User: What is the target?

Reply: It is a DUF5678 domain-containing protein from Tannerella serpentiformis, or possibly one domain of it.

User: The binder is an antibody Fv, numbered sequentially along each chain.

Target: MRNRNIVEIRVAIRQYKNYWWACLFGKPDIEVTGPTEENVKSQIRDHLYEQQSLGQYPPKAVFEIMYVYRPPRLNH

Starting Fv: VH: EVKLQESGPGLVAPSQSLSITCTVSGFSLTKLGVNWVRQPPGKGLEWLGMIFTQGNTEYNSALKSRLSISKDNSKSQVFLKMNSLQTDDTARYYCARYIPEQIYFIMDYWGQGTSVTVSS VL: DIELTQSPASLAVSLGQRATISCRASKSLSSLGINLLFWYQQKPGQPPKLLIYLASNRASGVPDRFWGSGSGTDFTLNIHPVEEEDAATYYCQHNYTEEWTFGAGTKLEIK

Predicted structure:
């Protein structure tokens, strides 16, 4: 496997009563919200690919994303 | 330079509504969200609520029925509305941005606050 | 919601001595080994200023004489040596839940 670059990414994720929240750590941090867990994960991946296309990561980087979950809080 | 500036009515009669505008500069409301916090004269700080970058809101549960937070990203403005004011709503009202910082929500910049007096 | 109890309500400390301010939470503020507890300084006529985040980390520009410690439910803010400009009210705050809470504050006076 030639020129494979594994880039480890940590993303905070939390379930609210009627939506999900996630944050990609960076400069600046990128906050997203969405109706489902997969929706916010998809938004995070889209941001990473955009950053890669802008040269912030190697063009051949393979992202390994660790989602750090918090337990659900009070429902509203 | 990051700045937050609150603008409100100063004096409001009991039972009326309060509207305060937080105007921000040096950052985008599409990238960082905002909290509202108040402080009655000589007393401590009370968190009122927040608005996330994509418009979701959370409120202080004791005040939720009277509060509304909204924003206009293109005008760089966040709005606080509070209904049914009483004299104990007299306070200095602050807006403060937060940095999400992987769930930590660090309030790093605050406005100077605007004084609101609820009096007949 | 989670209550934060600060003690003392006020204290007077001589220049150069140590001030210790306590914040006790009604429930643990630990999330995955991280304590979601913050300290703010507020001088008269000014908005609050962040001092300490996540119980023990100094915010940018905060001198080493300020430090936070504690975990779970019991937290302290220490100031040593106390200087004239430290006269202020200090608040703890948590954002462990979606409903954020401040402590009642501790007023520090310089003797």
């Amino acid at each position: 496997m030639r020129n494979r670059n594994i880039v480890e990414i940590r993303v905070a994720i939390r379930q609210y009563k009627n939506y999900w929240w996630a944050c990609l750590f960076g400069k600046p941090d990128i906050e997203v919200t969405g109706p489902t867990e997969e929706n916010v994960k998809s938004q995070i991946r889209d941001h990473l690919y955009e950053q890669q296309s802008l040269g912030q990561y190697p063009p051949k980087a393979v992202f390994e994303i660790m989602y750090v979950y918090r337990p659900p809080r009070l429902n509203h | 330079e990051v700045k937050l500036q609150e603008s409100g009515p100063g004096l409001v009669a009991p039972s009326q509504s309060l509207s305060i505008t937080c105007t921000v500069s040096g950052f985008s409301l599409t990238k960082l969200g905002v909290n509202w916090v108040r402080q009655p004269p000589g007393k401590g700080l009370e968190w009122l609520g927040m608005i996330f970058t994509q418009g979701n809101t959370e409120y202080n549960s004791a005040l939720k029925s009277r509060l509304s937070i909204s924003k206009d990203n293109s005008k760089s403005q966040v709005f606080l509305k509070m209904n049914s004011l009483q004299t104990d709503d007299t306070a200095r009202y602050y807006c403060a941005r937060y940095i999400p910082e992987q769930i930590y929500f660090i309030m790093d910049y605050w406005g100077q606050g605007t004084s609101v007096t609820v009096s007949s | 919601d989670i209550e934060l109890t600060q003690s003392p309500a006020s204290l007077a400390v001589s220049l150069g001595q140590r001030a210790t301010i306590s914040c006790r939470a009604s429930k643990s503020l630990s999330s995955l080994g991280i304590n979601l507890l913050f300290w703010y300084q507020q001088k008269p006529g000014q908005p609050p200023k962040l001092l300490i985040y996540l119980a023990s980390n100094r915010a940018s520009g905060v001198p080493d004489r300020f430090w936070g410690s504690g975990s779970g439910t019991d937290f302290t803010l220490n100031i040593h040596p106390v200087e004239e400009e430290d006269a202020a009210t200090y608040y703890c705050q948590h954002n462990y839940t979606e409903e954020w809470t401040f402590g009642a504050g501790t007023k520090l006076e310089i003797k």

Where is the site?

Reply: It spans strands carrying R14, Y16, Y19, W21, E31 and T33, and loops carrying F25, D29 and R70. All structures and binding effects here are computed, not measured.

User: Does light Y96→D weaken binding?

Reply: No, predicted binding is far stronger, making this the incumbent. In CDR-L3, tyrosine's backbone hydrogen bond to target R14 gives way to an aspartate salt bridge with target R70. Acid probably suits this arginine-rich patch, though heavy-chain contacts also rearrange.

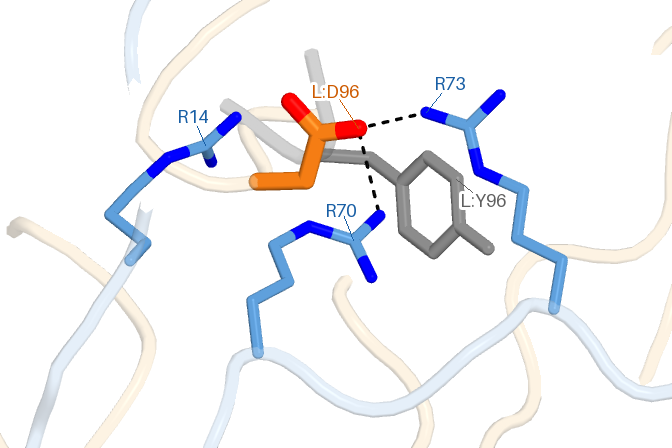
Light Y96→D, old side chain gray and new orange, with target R14, R70 and R73 in blue. Here and below, any dashes link polar atoms that lie close in one sampled model; the discussion ignores those that don't recur across predictions.

User: What affinity change is expected for light T97→W?

Reply: None to speak of, so the incumbent stays. Threonine grazes target R14 and R70. Tryptophan packs against both and W21, and its backbone bonds to Y16, yet the extra contact brings no clear gain.

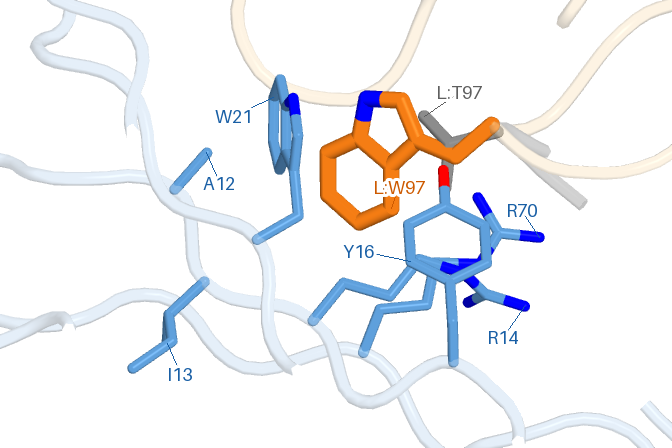
Light T97→W with target R14, Y16, W21 and R70.

User: Should light D96→W be avoided?

Reply: Yes, predicted binding drops sharply. Tryptophan meets target P71 and P72 and makes a backbone bond to R14, but loses the R70 salt bridge. Charge seems to serve better than bulk here.

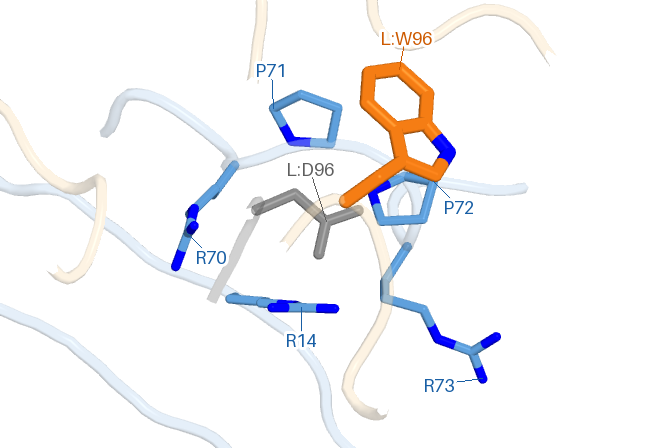
Light D96→W with target R14, R70, P71 and P72.

User: Does light S30→F make a weaker binder?

Reply: No, modelled binding is about unchanged. This CDR-L1 serine only brushes target L74, and phenylalanine finds no lasting partner.

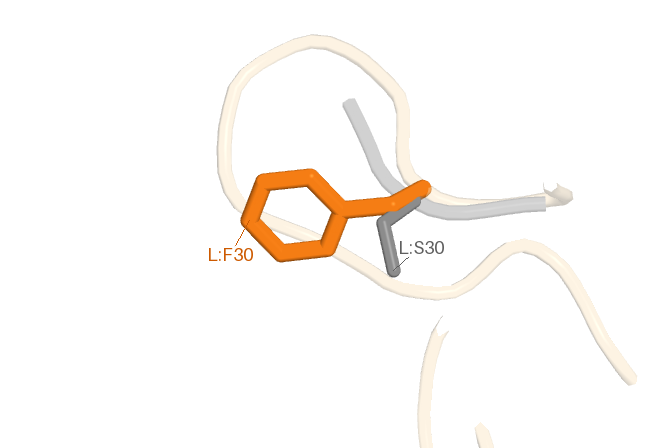
Light S30→F, with no target residue near enough to draw.

User: What is expected from heavy Y98→H with light S28→P, L32→R and T97→K?

Reply: A large predicted decrease, with no reliable binding geometry. Heavy Y98 loses the phenol group that hydrogen-bonds to target E31, and light K97 brings positive charge near target arginines. Either could hurt, but no mutation is isolated.

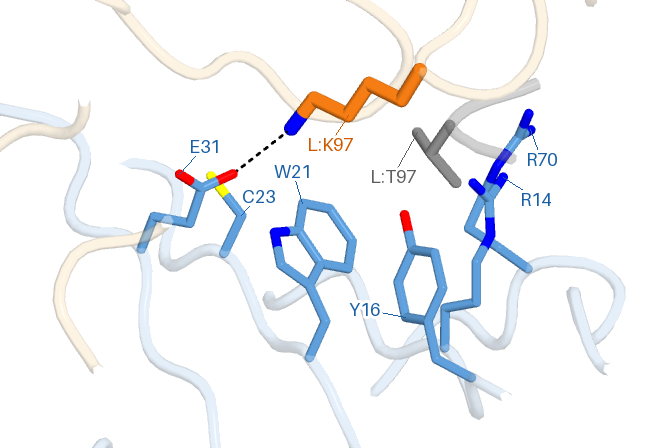
Light T97→K with target R14, W21 and R70.

User: Is light L32→I one to avoid?

Reply: Not necessarily; it is predicted to be neutral and is not kept. Leucine has no persistent contact here, and isoleucine merely skims target V68.

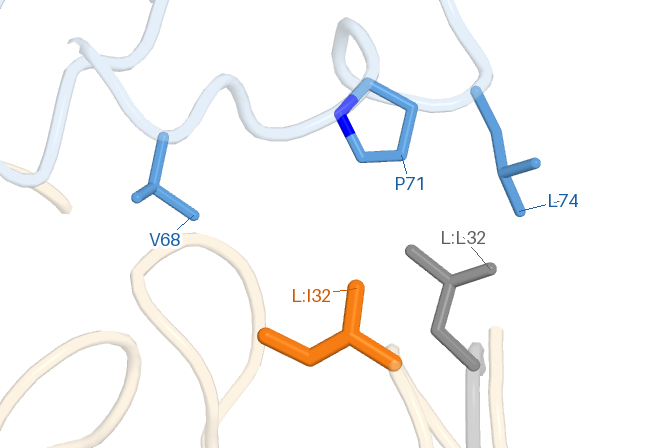
Light L32→I with target V68, P71 and L74.

User: Do heavy Y98→L, I103→V and F105→R with light S28→A weaken binding?

Reply: Yes, greatly in the prediction, which yields no dependable complex. Leucine cannot replace heavy Y98's hydrogen bond to target E31, and arginine displaces a ring that rests on target W21. The blame cannot be apportioned.

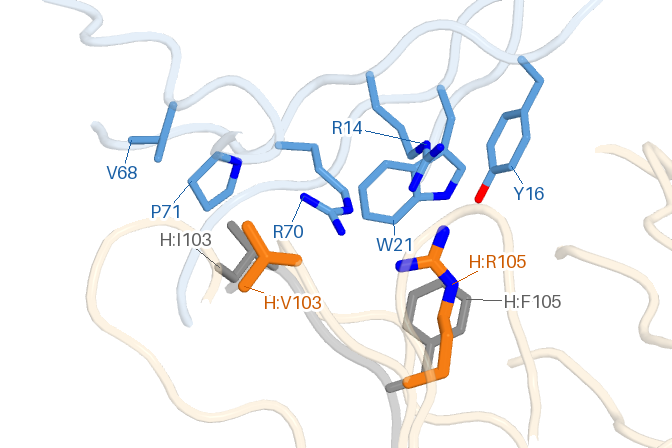
Heavy I103→V and F105→R, laid onto the earlier pose, with target R14, W21 and V68.

User: How should affinity change with light E98→D?

Reply: It is predicted to increase, giving a new incumbent. Glutamate packs against target Y16; aspartate keeps that contact and adds a salt bridge to R14. The shorter side chain apparently positions its charge better.

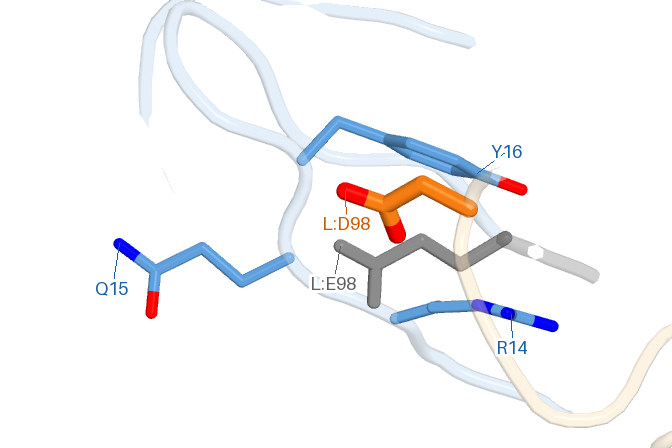
Light E98→D with target R14 and Y16.

User: Should heavy Q102→G and F105→M with light S31→D and T97→W be avoided?

Reply: No, together they boost predicted binding, and all join the incumbent. The pose shifts. In CDR-H3, position 102 trades packing on target F25 for a backbone-to-backbone bond with L24, while 105 lets go of W21. Light W97 packs on W21 and bonds to Y16 through its backbone, and light 31 turns a hydrogen bond with R70 into a salt bridge. No single mutation can take the credit.

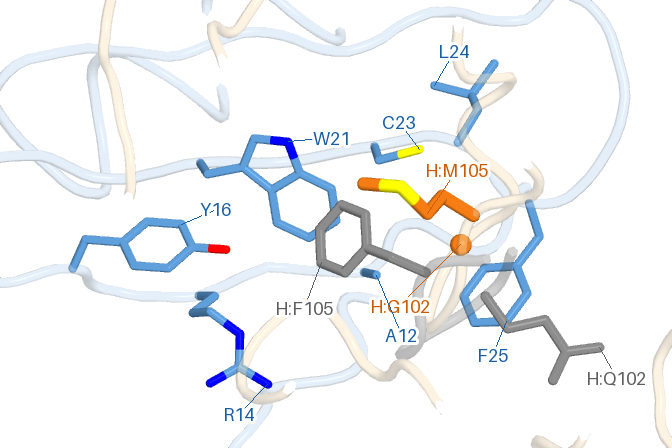
Heavy Q102→G and F105→M with target W21, L24 and F25.

User: Does heavy N56→I weaken binding?

Reply: Yes, modelled binding is weaker. Both side chains lie against target Y19 and T33, but only asparagine hydrogen-bonds to T33. Heavy T57's backbone bond to Y19 also goes. This CDR-H2 position seems to need polarity.

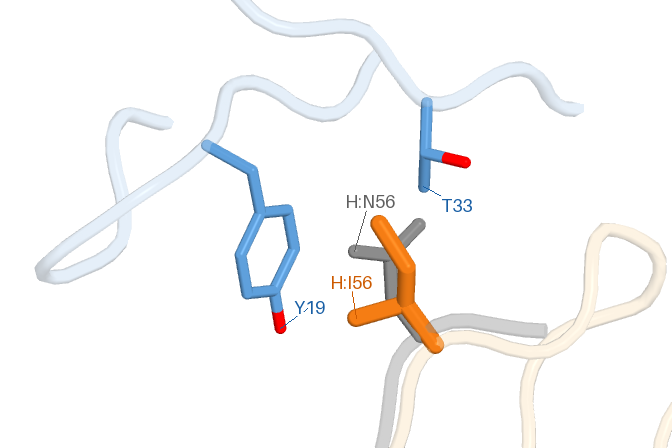
Heavy N56→I with target Y19 and T33.

User: What change is expected for heavy I103→V?

Reply: Essentially none is predicted, and the incumbent stands. Valine preserves the packing against target F25, so the extra carbon looks dispensable.

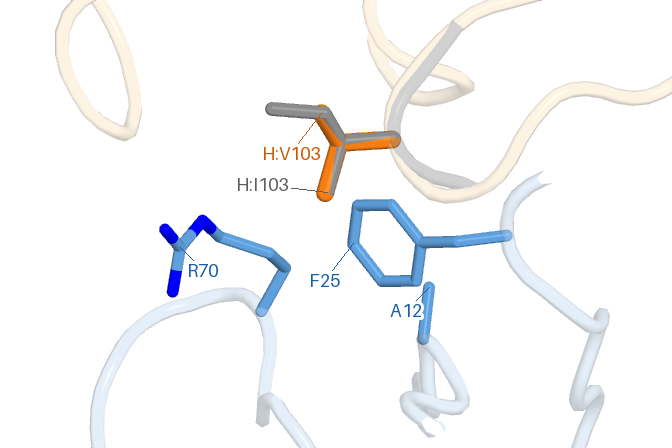
Heavy I103→V with target A12, F25 and R70.

User: Should heavy L32→M, E58→P and G102→A with light D31→S be avoided?

Reply: Yes, predicted binding falls steeply, and no convincing pose emerges. The set removes side chains that bond to target Y19 and R70, and alters the glycine paired with L24. Any of these might be responsible.

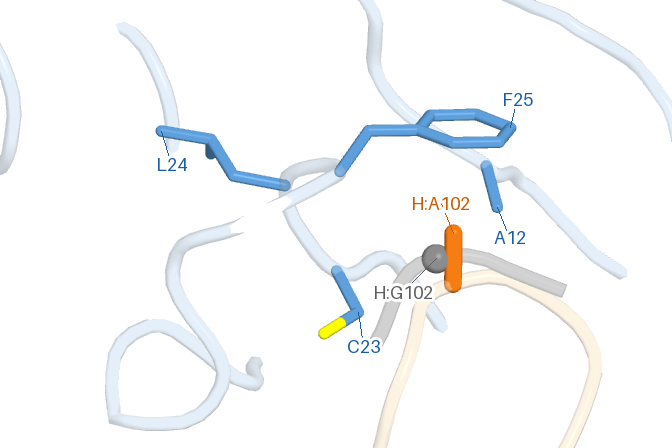
Heavy G102→A with target C23, L24 and F25.

User: Does heavy Q54→L make a weaker binder?

Reply: No, computed binding barely changes, and glutamine stays. Leucine keeps the packing on target V32 but gives up hydrogen bonds to Q43 and the T33 backbone, which apparently add little net benefit.

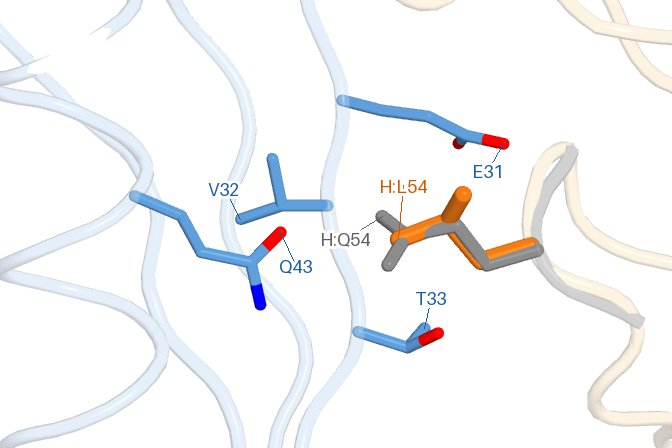
Heavy Q54→L with target V32, T33 and Q43.

User: What is expected from heavy F52→R, E58→R, Y98→D and I103→R?

Reply: A large predicted decrease, without a trustworthy pose. Heavy F52 normally nestles among target Y16, Y19, W21 and T33, while the others contact Y16, Y19, E31 and F25. New charges probably fit these spots poorly, though their effects are entangled.

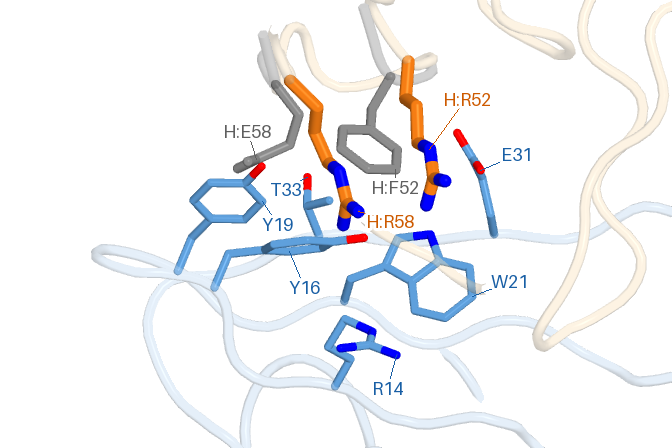
Heavy F52→R and E58→R, laid onto the earlier pose, with target Y16, Y19 and W21.

User: Should light W97→S be avoided?

Reply: Not necessarily; it is neutral in the model, and tryptophan stays. Serine loses the backbone bond to target Y16 but still touches W21, which heavy M105 now also reaches. The large ring appears optional.

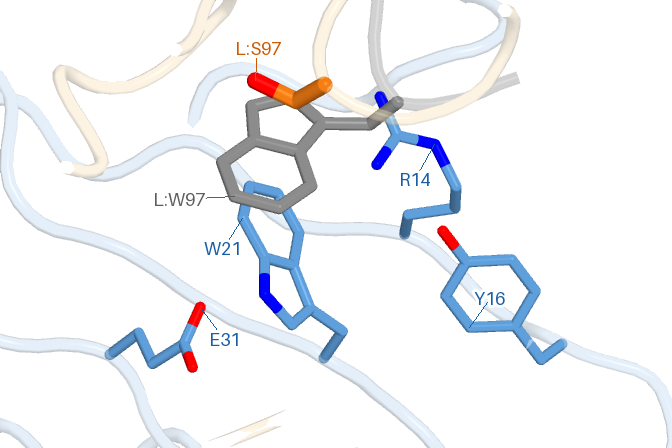
Light W97→S with target R14, Y16 and W21.

User: Does heavy T53→D weaken binding?

Reply: Yes, predicted binding is far weaker, with no settled placement. Threonine holds target E31 through both backbone and side-chain hydrogen bonds. Aspartate likely repels that acid.

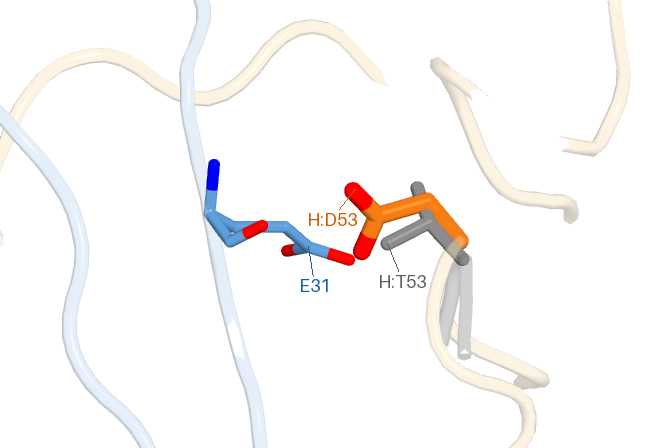
Heavy T53→D, laid onto the earlier pose, with target E31.

User: What change is expected for heavy E101→G and I103→F with light W97→T and D98→E?

Reply: A large predicted decrease. Glycine escapes the like charge of target D29 but forfeits a hydrogen bond to the G26 backbone, while phenylalanine packs on F25 and R70. Light 97 leaves Y16 and W21 for R14, and light 98 moves toward R73. Heavy T53 also loses a bond to E31. The cause remains unresolved.

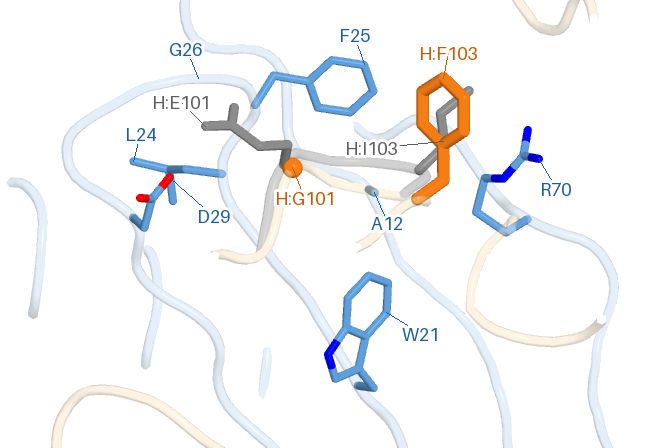
Heavy E101→G and I103→F with target F25, G26, D29 and R70.

User: Should heavy Y98→D alone be avoided?

Reply: Yes, predicted binding drops heavily. Tyrosine packs against target E31 and hydrogen-bonds to it; aspartate does neither and sets a negative charge beside it. Lost contact and repulsion probably both count.

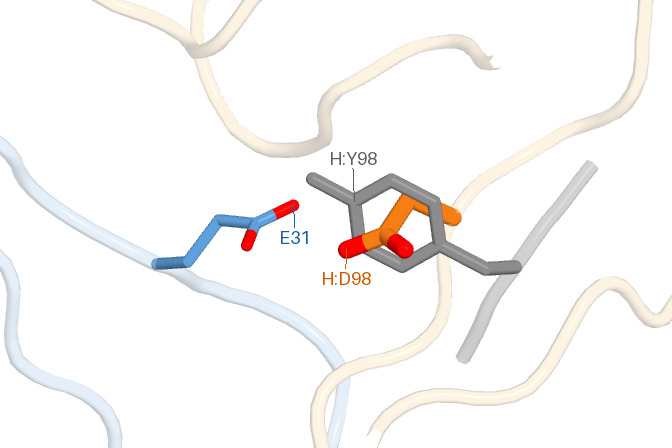
Heavy Y98→D with target E31.

User: Which design comes out best?

Reply: The incumbent from round nine, carrying heavy Q102→G and F105→M with light S31→D, Y96→D, T97→W and E98→D. It is predicted to bind far better than the start, with a confidently modelled interface.

Final Fv: VH: EVKLQESGPGLVAPSQSLSITCTVSGFSLTKLGVNWVRQPPGKGLEWLGMIFTQGNTEYNSALKSRLSISKDNSKSQVFLKMNSLQTDDTARYYCARYIPEGIYMIMDYWGQGTSVTVSS VL: DIELTQSPASLAVSLGQRATISCRASKSLSDLGINLLFWYQQKPGQPPKLLIYLASNRASGVPDRFWGSGSGTDFTLNIHPVEEEDAATYYCQHNDWDEWTFGAGTKLEIK

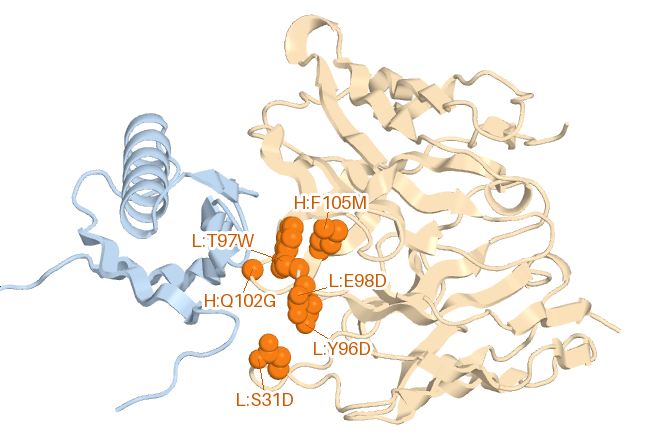
The final complex, target pale blue and binder pale orange, with mutated side chains as orange spheres.

User: What does this target want from a binder?

Reply: The predictions favor neutral hydrogen-bond donors, heavy T53 and Y98, at target E31, and polar heavy N56 at T33. Heavy F52 and E58 cover the aromatic patch around Y16 and Y19, and heavy G102 pairs with the L24 backbone, though none is tested alone.

Near target R14 and R70, the predictions favor aspartates at light 96 and 98, and possibly 31. After the pose shifts, light D31 holds the R70 salt bridge, while D96 bonds to R14 through its backbone and D98 only grazes it. Heavy 54 and light 30 and 97 tolerate substitution, as does heavy 103 to valine. The predictions argue against acids beside E31, an aromatic at light 96, and isoleucine at heavy 56.